# Substitutions in an antibody Fv against a SulA-like protein

The target was a SulA-like SOS-response cell division inhibitor from Idiomarina.

Target sequence: MQTKLQTLIQQGLVWHGQVTDNQTATLSSGFSSLDTALGGGWQYPGLHEWQLQTPFSEQALLLPLIQHAVQQKLSVFWVNPPAWLSAAGLHHYGLNESMQVVVQTSAEKAAWAFEQILQTKNALALGWFAQKETTAQSVRRWYKAAQTGQMGVVLSEPALNEEARAYSNRVRLKLGESGVTLDILKRKVGWPLEGVVLN

Starting Fv, numbered sequentially along each chain: VH: EVQLVESGGGLVQPGGSLRLSCAASGFTFSLYFMSWVRQAPGKGLEWVSLIGLSDISTYYADSVKGRFTISRDNSKNTLYLQMNSLRAEDTAVYYCARDNEPVVITGLGVWGQGTLVTVSS VL: DIQMTQSPSSLSASVGDRVTITCQASQDISKDLNWYQQKPGKAPKLLIYDAKKLQTGVPSRFSGSGSGTDFTFTISSLQPEDIATYYCQQDGPFPFTFGQGTKVEIK

All structures and binding effects described here were computed, not measured.

## VH G52R, VH L53F and VL D50E

VH G52 grazed target Q116, VH L53 packed against it, and VL D50 formed a salt bridge with target K109. Introduced into the starting design, the first baseline, these substitutions produced a large predicted loss in binding. No reliable pose emerged. The enlarged CDR-H2 side chains may have crowded the target helix.

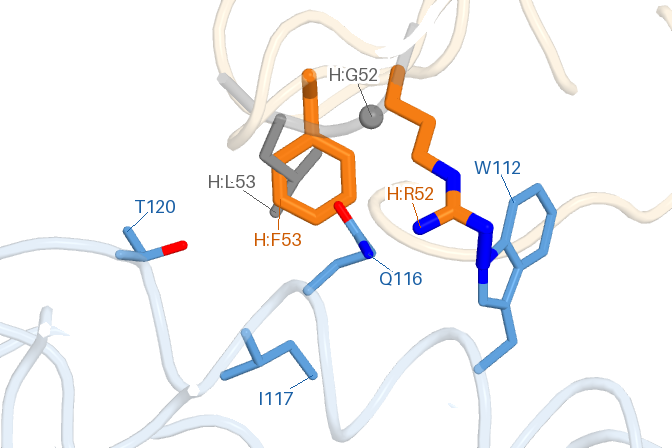
VH L53F and G52R near target W112, Q116, I117 and T120, with old side chains gray, new ones orange and target residues blue. Only one of the repeated predictions is pictured each time, with dashes for its possible hydrogen bonds; the text goes by what most predictions agree on, which may be fewer bonds.

## VH F33W, VH G52V and VL D91T

VH F33 lay against target W112 and Q116, VH G52 brushed Q116, and VL D91 paired with target K109. The mutant's modelled grip loosened sharply. Its placement was uncertain, leaving added bulk and the removed charge as possible causes.

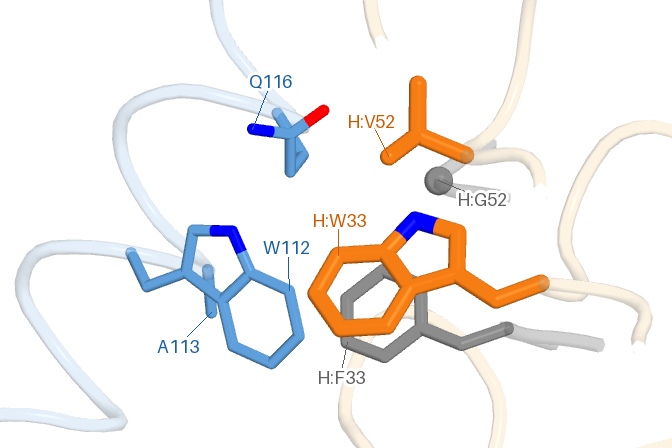
VH F33W and G52V with target W112, A113 and Q116.

## VH S57Y, VH V103I and VL D32N

VH S57 hydrogen-bonded to target Q116 and Q119, and VL D32 formed a salt bridge with target K109. VH V103 packed among the target's F77, V103, A113 and I117. With these substitutions, the baseline was expected to remain by far the better binder. Without a dependable pose, no substitution could be singled out.

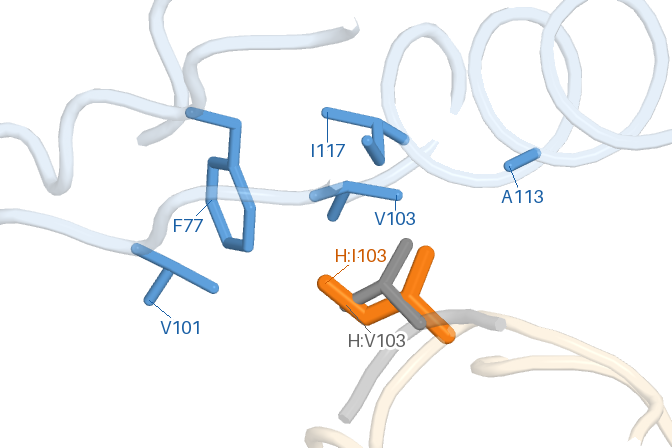
VH V103I among target F77, V101, V103, A113 and I117.

## VH G52Y

This CDR-H2 glycine made only glancing contact with target Q116. Carrying G52Y alone, the Fv was predicted to bind far worse than the baseline. It could not be placed with confidence. Arginine and valine had also appeared here in much weaker mutants, suggesting little room for a side chain.

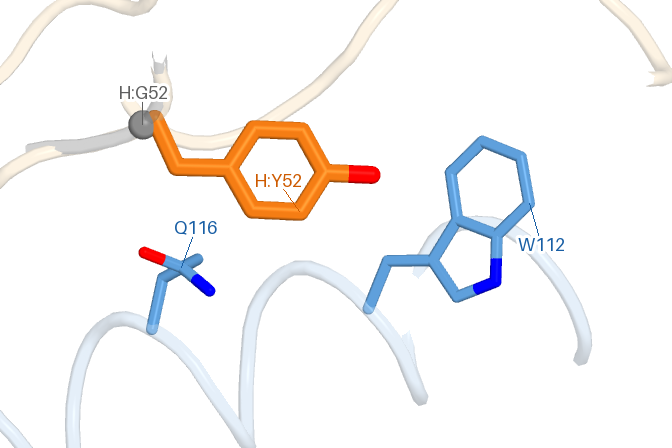
VH G52Y beside target W112 and Q116.

## VH L53T

The neighboring leucine rested on target Q116. Grafting L53T onto the baseline greatly loosened its predicted grip. No trustworthy pose resulted, but the shorter, more polar threonine plausibly could not reproduce leucine's packing against the helix.

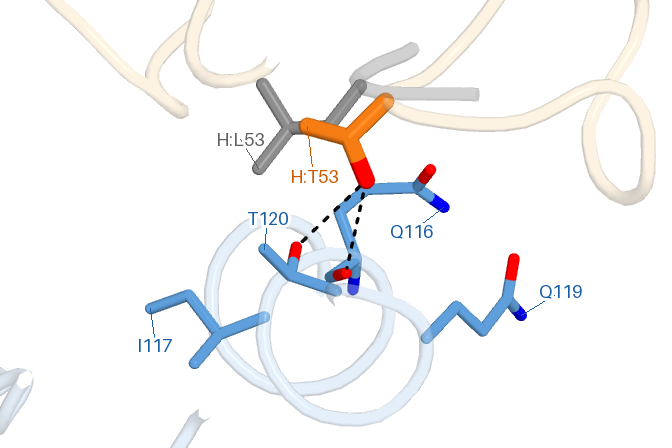
VH L53T with target Q116, I117, Q119 and T120.

## VH Y59N, VH V103G and VL D50N

VH Y59 packed against target W112, VH V103 filled the hydrophobic patch around target F77, and VL D50 paired with target K109. Together, the substitutions produced a loss in computed binding. VH N59 and G103 only skimmed those surfaces, VL N50 had no lasting contact, and VH S57 lost its hydrogen bond to target Q119. Reduced nonpolar packing was a likely cause.

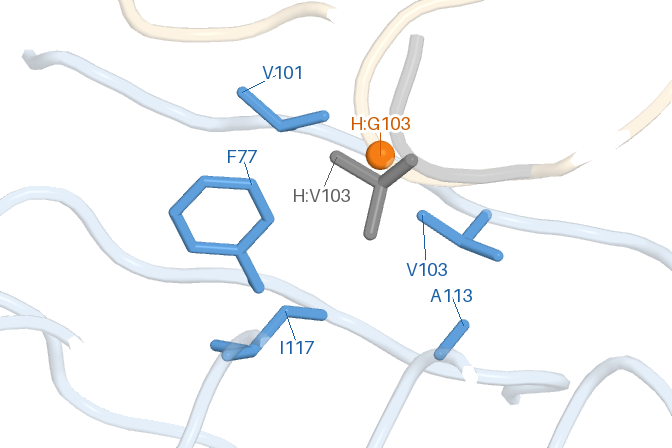
VH V103G facing target F77, V101, V103, A113 and I117.

## VH F33L

The CDR-H1 phenylalanine touched both W112 and Q116 of the target. The predicted grip of the F33L mutant tightened, and it became the baseline. Leucine kept the W112 packing and gave up Q116, so the smaller side chain perhaps let the helix settle more comfortably.

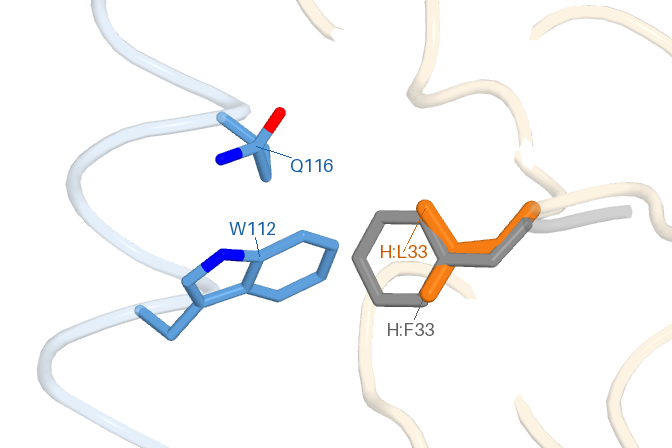
VH F33L beside target W112 and Q116.

## VH L31M, VL D32N and VL F94L

VH L31 packed on target F77 and V101, VL D32 paired with target K109, and VL F94 lay against target W112. In the prediction, the baseline far outperformed this mutant. VH M31 kept its packing and VL N32 hydrogen-bonded to K109, but VL L94 made no stable contact. Losing the aromatic partner of W112 was a plausible cause, though it was not tested alone.

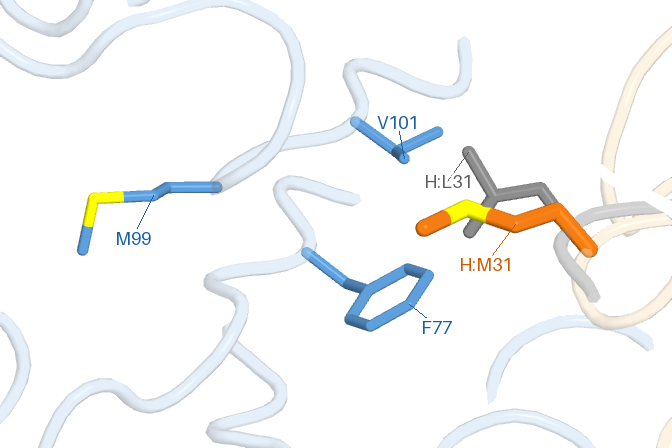
VH L31M with target F77, M99 and V101.

## VH L33F, VH L53R and VH S57R

VH L33 packed on target W112 and VH L53 on target Q116, while VH S57 hydrogen-bonded to Q116 and Q119. Carrying these substitutions, the Fv was expected to bind much worse than the baseline. Its pose was unreliable. The change undid the favorable F33L, and the long, charged arginines probably suited the close-fitting helix face poorly.

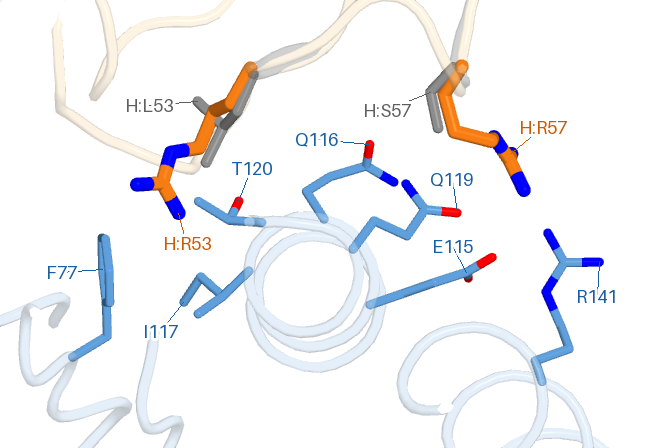
VH S57R and L53R, laid onto the baseline's pose, near target E115, Q116, I117, Q119 and T120.

## VH L31Q, VH L33I and VL D50N

VH L31 covered target F77 and V101, VH L33 met target W112, and VL D50 paired with target K109. Grafting the substitutions onto the baseline left its modelled grip about the same, and they were not kept. VH I33 still packed on W112, but VH Q31 merely brushed V101 and VL N50 lost the salt bridge. The lost contacts were apparently dispensable or offset.

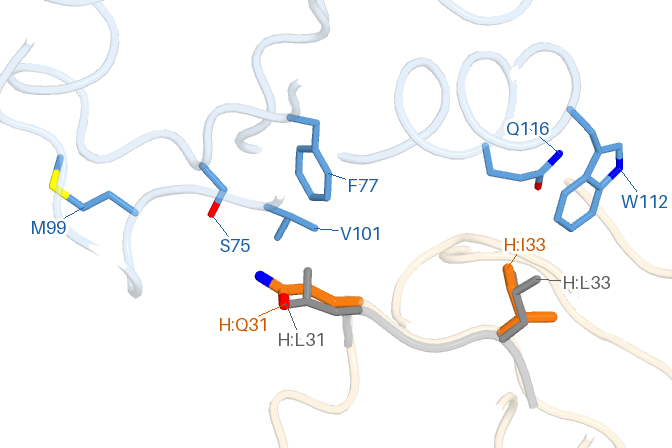
VH L31Q and L33I with target F77, V101, W112 and Q116.

## VH L33A, VH D99G and VL D32N

VH L33 packed on target W112, VH D99 had no persistent target contact, and VL D32 formed a salt bridge with target K109. Introduced together, the substitutions produced a predicted gain in binding and were carried forward. VH A33 only grazed W112, VH G99 stayed clear of the target, and VL N32 packed against K109. These lighter contacts did not explain the gain, although extra room or the removal of negative charge may have helped.

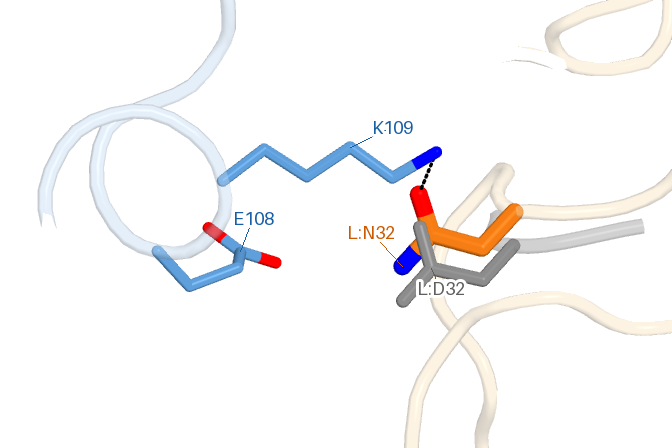
VL D32N beside target E108 and K109.

## VH I56V, VH T106W and VL D91N

VH I56 packed on target Q119 and T148, VH T106 brushed target K109, and VL D91 formed a salt bridge with that lysine. The mutant's computed grip loosened. VH W106 gained packing on target T105 and K109, but VH V56 lost T148, VL N91 scarcely reached K109, and the VL D50 salt bridge also disappeared. Leaving the lysine without an acidic partner probably outweighed the new packing.

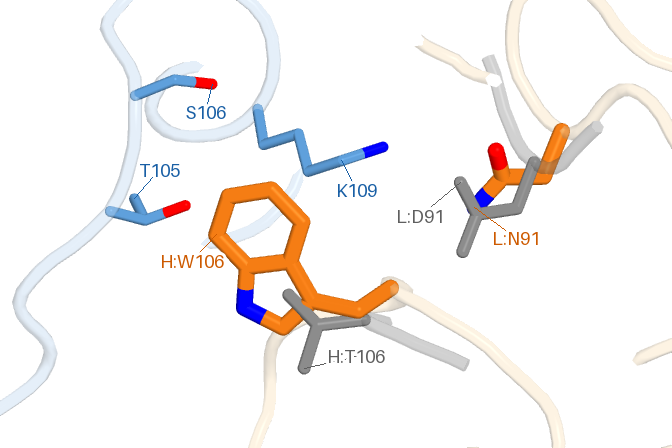
VH T106W and VL D91N with target T105, S106 and K109.

## VL N32S

This CDR-L1 asparagine lay against target K109. With serine in its place, the baseline was roughly matched as a predicted binder and was retained. Serine made only slight contact with the lysine, suggesting that the asparagine's packing contributed little.

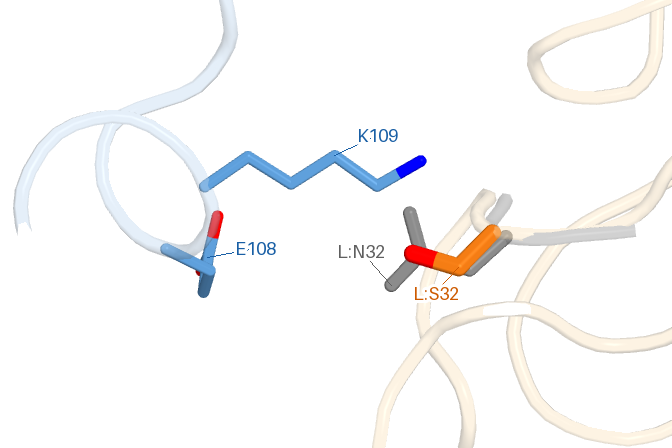
VL N32S beside target E108 and K109.

## VH L31Y, VH I105P and VH T106K

VH L31 packed on target F77 and V101. VH I105 packed on target W112 and made a backbone hydrogen bond to target K109, which VH T106 grazed. Carrying these substitutions, the Fv was predicted to bind better than the baseline, and it replaced it.

VH Y31 kept the leucine's packing, extended it to target S75, and hydrogen-bonded to S75 and the backbone of target S98. VH P105 retained W112 but lost the hydrogen bond, while VH K106 bonded to the backbone of target Q104. Elsewhere, VH L53 reached target I117 and T120, VH P102 met target V101, and the VL D50 salt bridge vanished. Broader packing and new hydrogen bonds likely drove the gain, though no substitution was isolated.

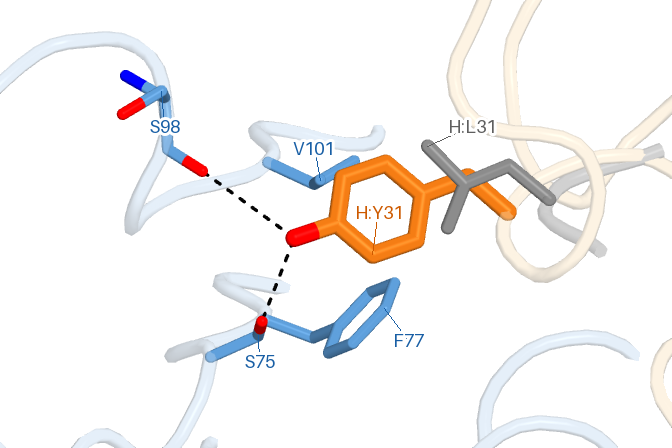
VH L31Y with target S75, F77, S98 and V101.

## What the target wants from a binder

The best design combined VH L31Y, F33A, D99G, I105P and T106K with VL D32N. Its interface was modelled with confidence, and its predicted binding far exceeded that of the starting Fv.

Final sequence: VH: EVQLVESGGGLVQPGGSLRLSCAASGFTFSYYAMSWVRQAPGKGLEWVSLIGLSDISTYYADSVKGRFTISRDNSKNTLYLQMNSLRAEDTAVYYCARGNEPVVPKGLGVWGQGTLVTVSS VL: DIQMTQSPSSLSASVGDRVTITCQASQDISKNLNWYQQKPGKAPKLLIYDAKKLQTGVPSRFSGSGSGTDFTFTISSLQPEDIATYYCQQDGPFPFTFGQGTKVEIK

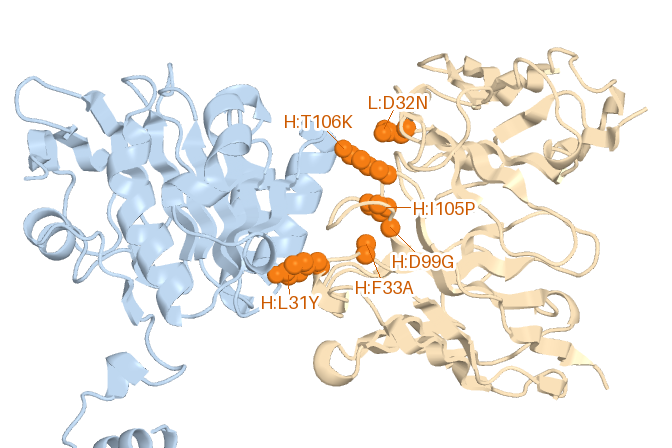
The final complex, with the target pale blue, the binder pale orange and side chains differing from the start as orange spheres.

The predictions favored nonpolar cover for the target's F77 and V101 region, with valine at VH 103 and tyrosine at VH 31, whose hydroxyl could reach polar groups nearby. Target W112 was best served by aromatic VH Y59 and VL F94, alongside VH L50 and P105, with something smaller than phenylalanine at VH 33. Along target Q116 and Q119, the preferred set was glycine at VH 52, leucine at 53, isoleucine at 56 and a hydrogen-bonding serine at 57.

Target K109 appeared to need an acidic partner, supplied by VL D91, while the salt bridges from VL 32 and 50 were expendable. Lysine at VH 106 offered a bond to the adjacent target loop. The predictions argued against adding bulk at VH 52 or replacing VH L53 and, less directly, against trimming the packing at VH 59, VH 103 or VL 94.